Designing a minibinder for a Clostridium GNAT acetyltransferase

A site built largely from beta strands poses a double chemical problem: exposed backbone groups need hydrogen-bond partners, while the nonpolar side chains beside them need cover from water. Here the site belongs to a GNAT family acetyltransferase from Clostridium, and the binder has 77 residues.

Target sequence: MVFKLEYLDENYAREICSWKYNDEYSVYNYPEWEVISKQNWAITVEEKRKNEFVAVINKCFGLYGYIRFNNNYTRGSFF

Starting binder: QEVVEVVLRRSGRELRLVIRLADGSEIHLEVTAASRELLEELVGRAADRDKPVEVTVHFRPEPKPVHALVEVEDDEQ

This is the structural model for those sequences.
């Protein structure tokens, strides 16, 4: 199975904002795009997407996931 | 499975991101032209600064409905 790290464009970002995680992972659910774009959340701002996000893409499946980066890089750290 | 470790692996000119899961399996992610500059910067930050780079990995919570044949890189079909 081949996965590639691609630019997280607006279409992917909007798709991510439609995802619904359950239970303890629901903290990762985004509010509606219209709301967060007015508040300039990072995923809605192209320059921040270029510098802080990558999309995980499979050619057959499409958008499989994404990775967000910050100033703290450690093995095994994730949210 | 839960993510245990995220590793940037360099082999010559190739840069690859490897996600290790709690069951011992690995997901290998190829770097593309679109992502190379970001990942190269992250490697530089980790090497040149005492500031670790933290990442969060988010998988799609519900797979897309897939009706068609799944393309497998092996030819075992």

All structures and outcomes below are computed predictions, with no affinity measurements behind them. Each candidate is made from the running best and compared with it.

1. What does P52I do to a binder loop whose proline only grazes target Asn71 and Tyr73? Result: predicted binding is greatly reduced. No reliable pose emerges. With so little contact at stake, the proline may matter for loop shape.

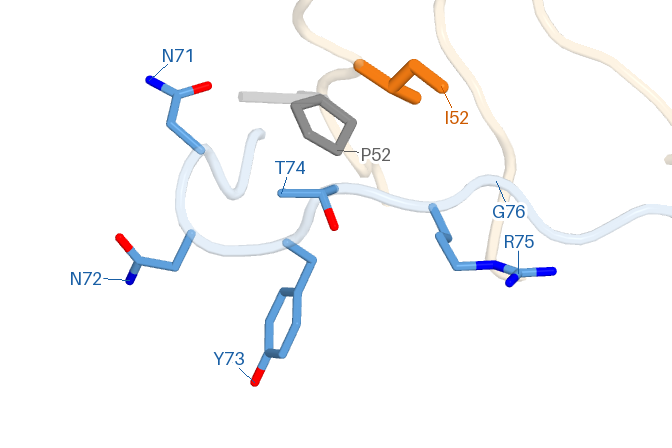
P52I near target Asn71 and Tyr73, with the old side chain gray, the new one orange and target residues blue. Dashes in these pictures mark polar contacts in a single prediction; some don't hold up in repeat predictions, and the text doesn't count them.

2. How does R45Y+P52S fare, replacing that same proline along with the binder's helical Arg45, which hydrogen-bonds to target Asn71? Result: it ranks worse. Tyr45 rests against target Tyr73, and Ser52 makes no lasting contact. The lost hydrogen bond or a looser loop could be responsible.

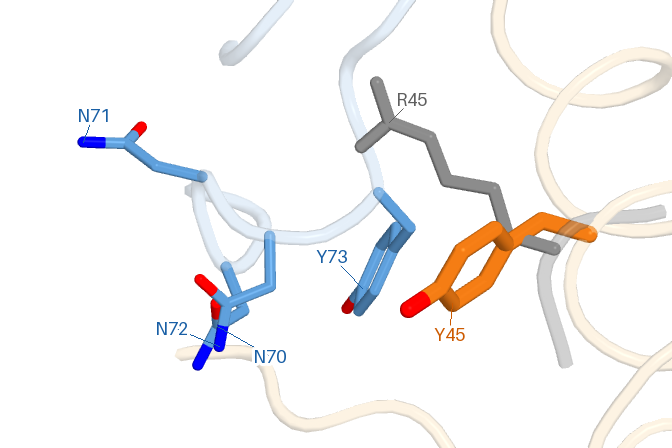
R45Y beside target Asn71 and Tyr73.

3. In the binder's fourth strand, Val53 touches target Tyr73, while His58 meets target Tyr28 and hydrogen-bonds to Tyr66. What follows from V53I+H58L? Result: the modelled interface deteriorates. In a shifted pose, Ile53 merely brushes target Asn70. Leu58 contacts target Tyr21, Tyr28 and Tyr66 and keeps its backbone pairing, but lacks histidine's side-chain hydrogen bond, a possible cost.

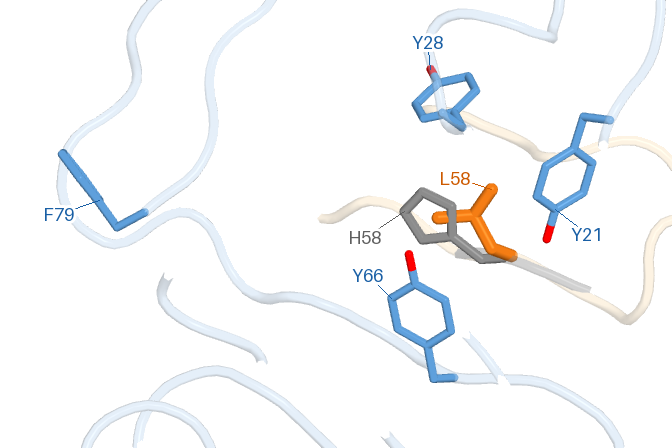
H58L among target Tyr21, Tyr28 and Tyr66.

4. Binder Leu17 lies against target Leu5, whereas binder Lys64 has no steady partner. Where does L17D+K64T rank? Result: it is inferior by the score. The binder shifts and Thr64 reaches target Phe61, but Asp17 loses the Leu5 contact. A carboxylate probably suits that nonpolar neighbour poorly.

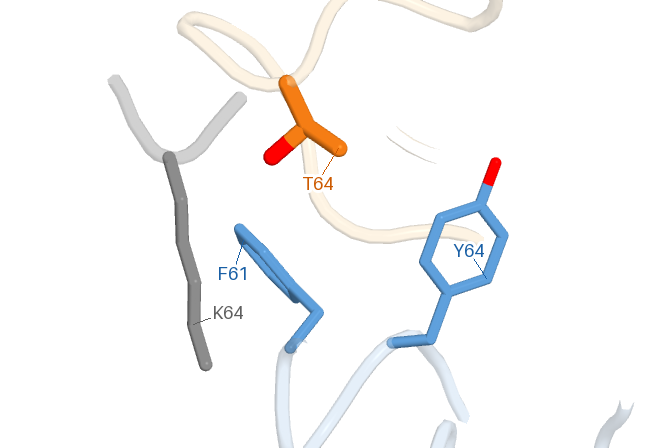
K64T near target Phe61 and Tyr64, with the old binder laid onto the new pose.

5. What happens with E54R+H58Q, given that binder Glu54 pairs with the backbone of target Asn70, and binder His58 engages target Tyr28 and Tyr66? Result: the candidate ranks far worse. It cannot be placed with confidence. Glutamine may be a poor stand-in for a ring among tyrosines, though this pair alone cannot assign blame.

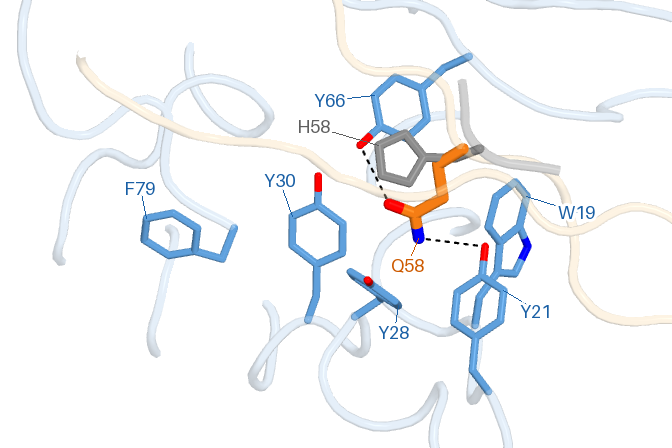
H58Q with target Tyr21, Tyr28 and Tyr66.

6. Does K51D+E71D matter, when neither binder residue holds a steady target contact? Result: predicted binding is essentially unchanged. Neither aspartate engages the target either, which probably explains the tolerance. The starting design remains the running best.

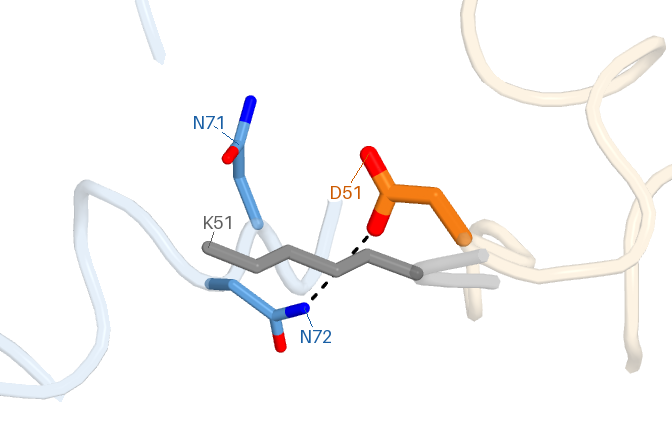
K51D near target Asn71 and Asn72.

7. Binder Val7 has no lasting target contact, and binder His28 only skims target Phe3. What comes of V7E+H28V? Result: it is far inferior by the score. No dependable pose is found, and the contacts do not explain why. A new charge in the first strand might disturb the binder's fold.

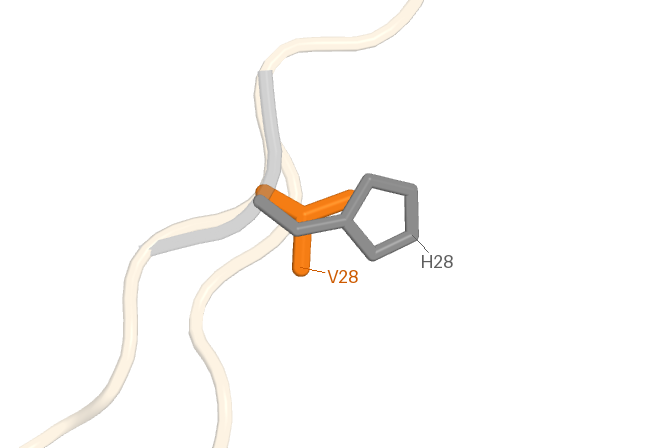
H28V, with no target residue close enough to be drawn.

8. Binder Ala34 touches target Tyr7, while binder Arg60 forms a salt bridge with target Glu15, leans on Trp19 and bonds to the Leu63 and Tyr64 backbones. What does A34S+R60K bring? Result: predicted binding is improved, and this becomes the running best. Ser34 hydrogen-bonds to the target's Tyr7 backbone, and Lys60 keeps arginine's contacts except Leu63. Binder Ser35 and Leu39 gain packing against target Glu6 and Leu5 respectively. The added hydroxyl may help, but neither substitution is tested alone.

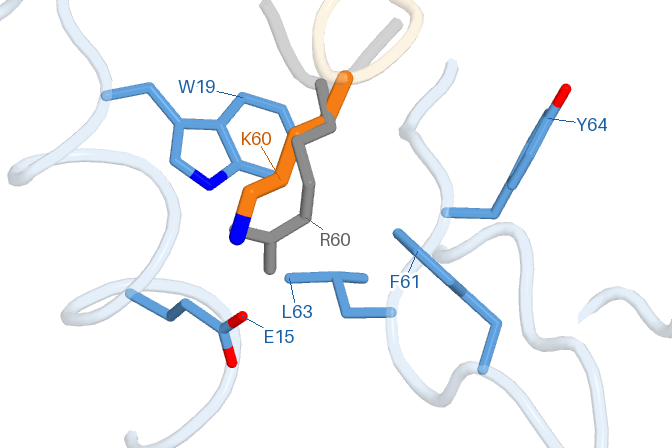
R60K with target Glu15, Trp19, Leu63 and Tyr64.

9. How about S34L+F59L, which replaces the serine bonded to target Tyr7 and the binder ring resting on target Tyr64? Result: predicted binding is sharply reduced. The pose becomes uncertain. Leucine supplies neither a hydroxyl nor an aromatic face, and either loss could matter.

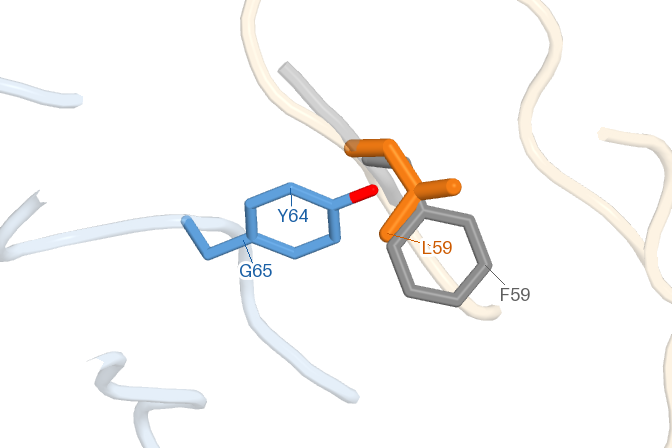
F59L beside target Tyr64 and Gly65.

10. Binder Leu29 covers target Phe3, Leu5 and Val56, and binder Glu30 pairs with the backbone of the first two. What is the effect of L29K+E30D? Result: it ranks far worse. No trustworthy complex appears. Lysine would bring charge into a nonpolar patch, and aspartate tends to disfavor strands, so both are suspects.

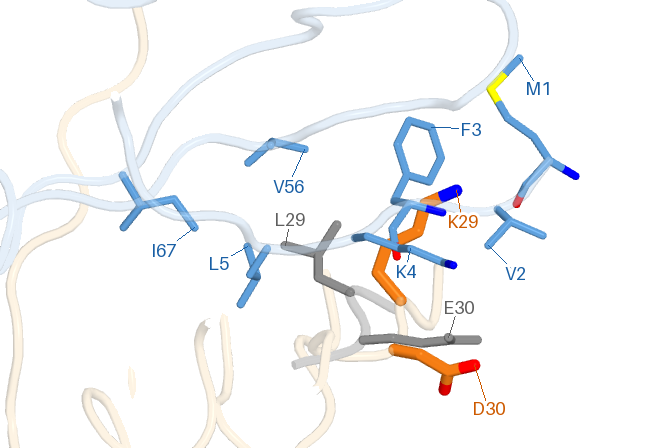
L29K+E30D laid onto the earlier design's pose, near target Phe3, Leu5 and Val56.

11. What does E54R do alone, at the binder position paired with target Asn70? Result: the ranking is about level, and the substitution is not carried forward. Arg54 keeps the backbone bond, which needs no particular side chain. This points to H58Q, or the combination, as the trouble in candidate 5.

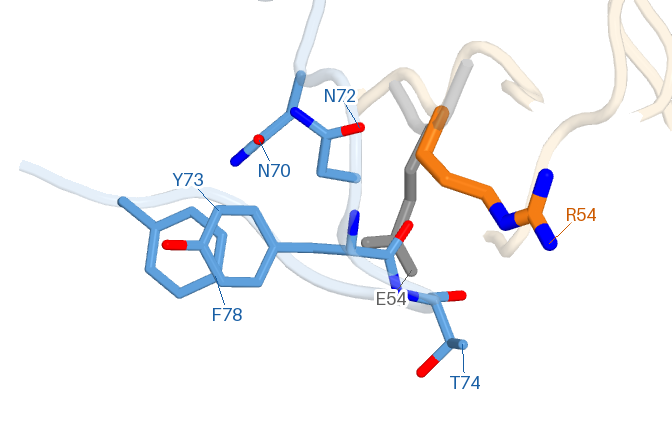
E54R near target Asn70, Tyr73 and Phe78.

12. Ile27, in the binder's third strand, sits against target Phe3. How does I27M compare? Result: the modelled interface improves, giving a new running best. Met27 holds Phe3 and also reaches target Tyr64, so its longer, flexible chain plausibly helps by spanning both rings. Elsewhere, binder Pro61 gains contact with target Tyr21, and binder Lys64 hydrogen-bonds to target Tyr25.

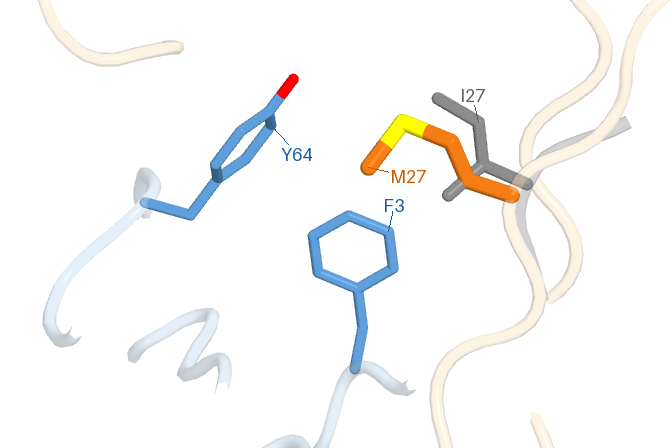
I27M with target Phe3 and Tyr64.

13. Binder Glu54 pairs with target Asn70, and binder Val57 contacts target Ile67. How does the complex respond to E54A+V57P? Result: the modelled interface deteriorates severely. Ala54 retains the backbone bond, but Pro57 hardly reaches target Tyr66 and Ile67, and a shifted pose takes binder Met27 off both rings. Proline, which lacks a backbone NH and distorts strands, is the likelier cause.

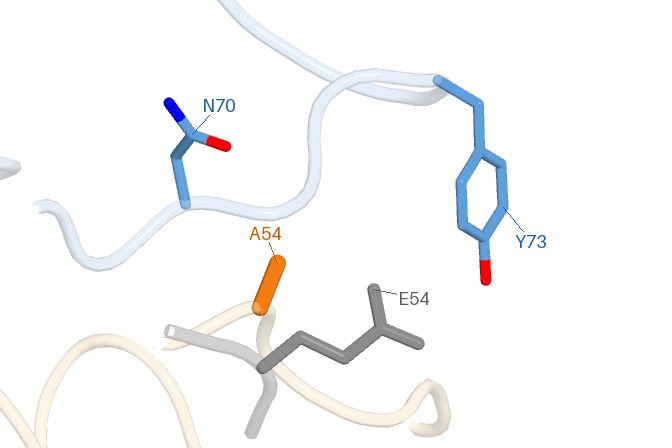
E54A beside target Asn70 and Tyr73.

14. What of L29F+P65Y, where the binder's leucine covers target Phe3, Leu5 and Val56, and its proline nestles against target Tyr21, Tyr25 and Tyr28? Result: the candidate is much inferior by the score. Phe29 keeps the same partners, but Tyr65 has no steady contact, the pose moves and binder Met27 loses its packing. Extra bulk at either position may be to blame.

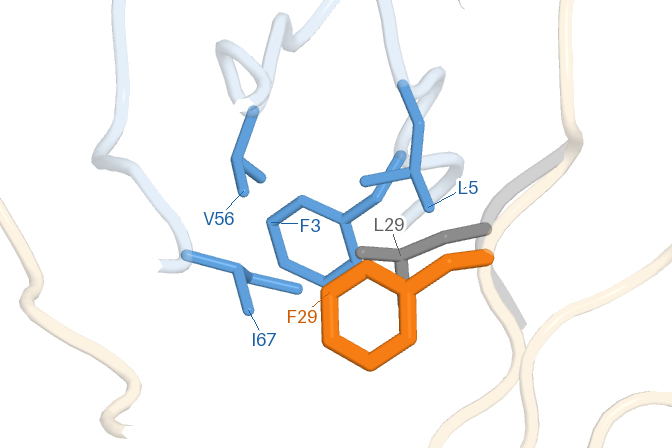
L29F among target Phe3, Leu5, Val56 and Ile67.

15. Binder Lys60 makes a salt bridge to target Glu15, touches Trp19 and pairs with the Tyr64 backbone. What changes with K60L? Result: predicted binding is about the same, so lysine stays. Leu60 gives up the salt bridge but keeps the other contacts, adding target Phe61 and a backbone bond to Tyr21. The charge seems dispensable, or its loss is offset as nearby contacts rearrange.

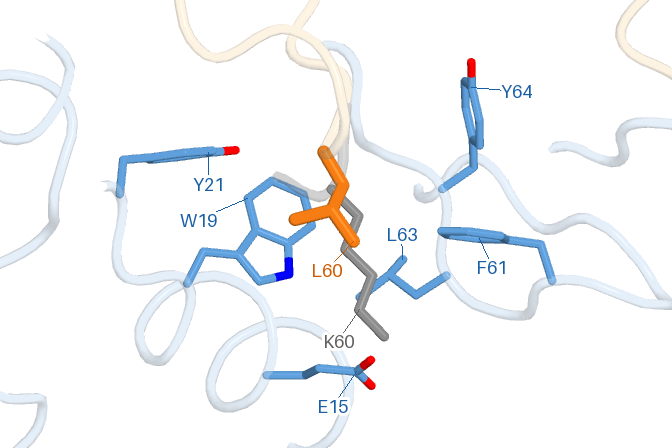
K60L with target Glu15, Trp19, Phe61 and Tyr64.

16. Binder Ser35 bonds to the target's Leu5 backbone and touches Glu6, while binder Leu38 lies on target Asn51 and Phe69. Where does S35K+L38E lead? Result: predicted binding is reduced. Lys35 contacts target Glu6, Tyr7 and Val54 and bonds to the Lys50 and Phe53 backbones, while Glu38 meets only Lys50. These gains may not repay the loss of the serine's bond and the leucine's nonpolar packing.

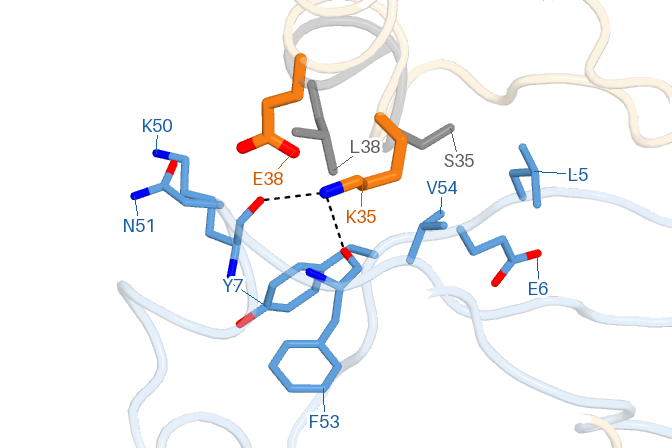
S35K+L38E near target Leu5, Tyr7, Lys50 and Asn51.

17. Binder Glu30 pairs with target Phe3 and Leu5, and binder Pro61 rests on target Trp19, Lys20 and Tyr21. How does E30Y+P61K fare? Result: it is superior by the score and becomes the running best. Tyr30 preserves the backbone pairing, and binder Lys61 turns to target Phe61. Binder Pro63 gains target Tyr21 and Tyr25, while binder Lys60 loses its salt bridge. Tyrosine's preference for strands or the resettled loop could explain the gain.

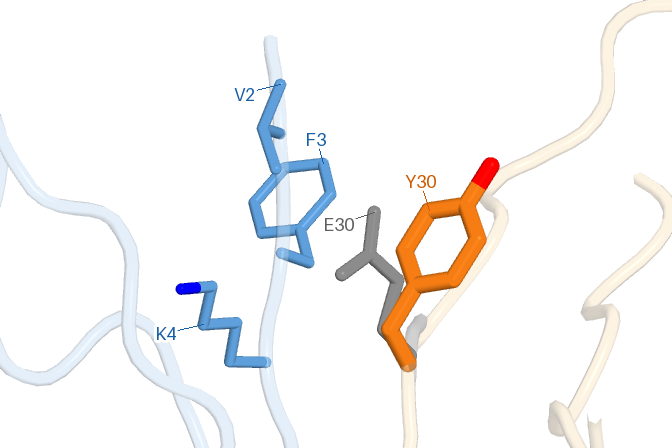
E30Y beside target Val2, Phe3 and Lys4.

The best design overall is candidate 17, which carries I27M+E30Y+A34S+R60K+P61K. It ranks far better than the start, and its interface is predicted with confidence.

Final binder: QEVVEVVLRRSGRELRLVIRLADGSEMHLYVTASSRELLEELVGRAADRDKPVEVTVHFKKEPKPVHALVEVEDDEQ

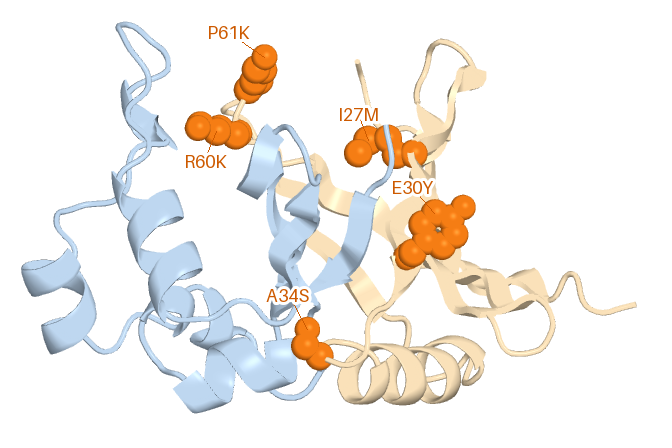
The whole final complex, with the target pale blue, the binder pale orange and side chains that differ from the start as orange spheres.

The predictions favor a binder that pairs backbones along two target strands: binder residue 30 with target Phe3 and Leu5, and binder residues 54, 56, 58 and 60 with target Asn70, Arg68, Tyr66 and Tyr64. Side chains have some freedom here, since position 54 accepts either charge and position 60 accepts lysine or leucine.

Around that pairing, they favor nonpolar cover: binder Leu17 and Leu29 over target Leu5, a flexible Met27 across target Phe3 and Tyr64, an aromatic Phe59 on target Tyr64, and Leu38 on target Phe69. The favored binder also has small hydrogen-bonding serines at 34 and 35, histidine at 58, prolines at 52 and 65, and Tyr30 together with Lys61, though most of this evidence comes from paired substitutions. With the same caution, the predictions argue against charge at binder positions 7, 17, 29 and 38, proline within the pairing strand, added bulk at 29 and 65, and replacing Pro52 or His58.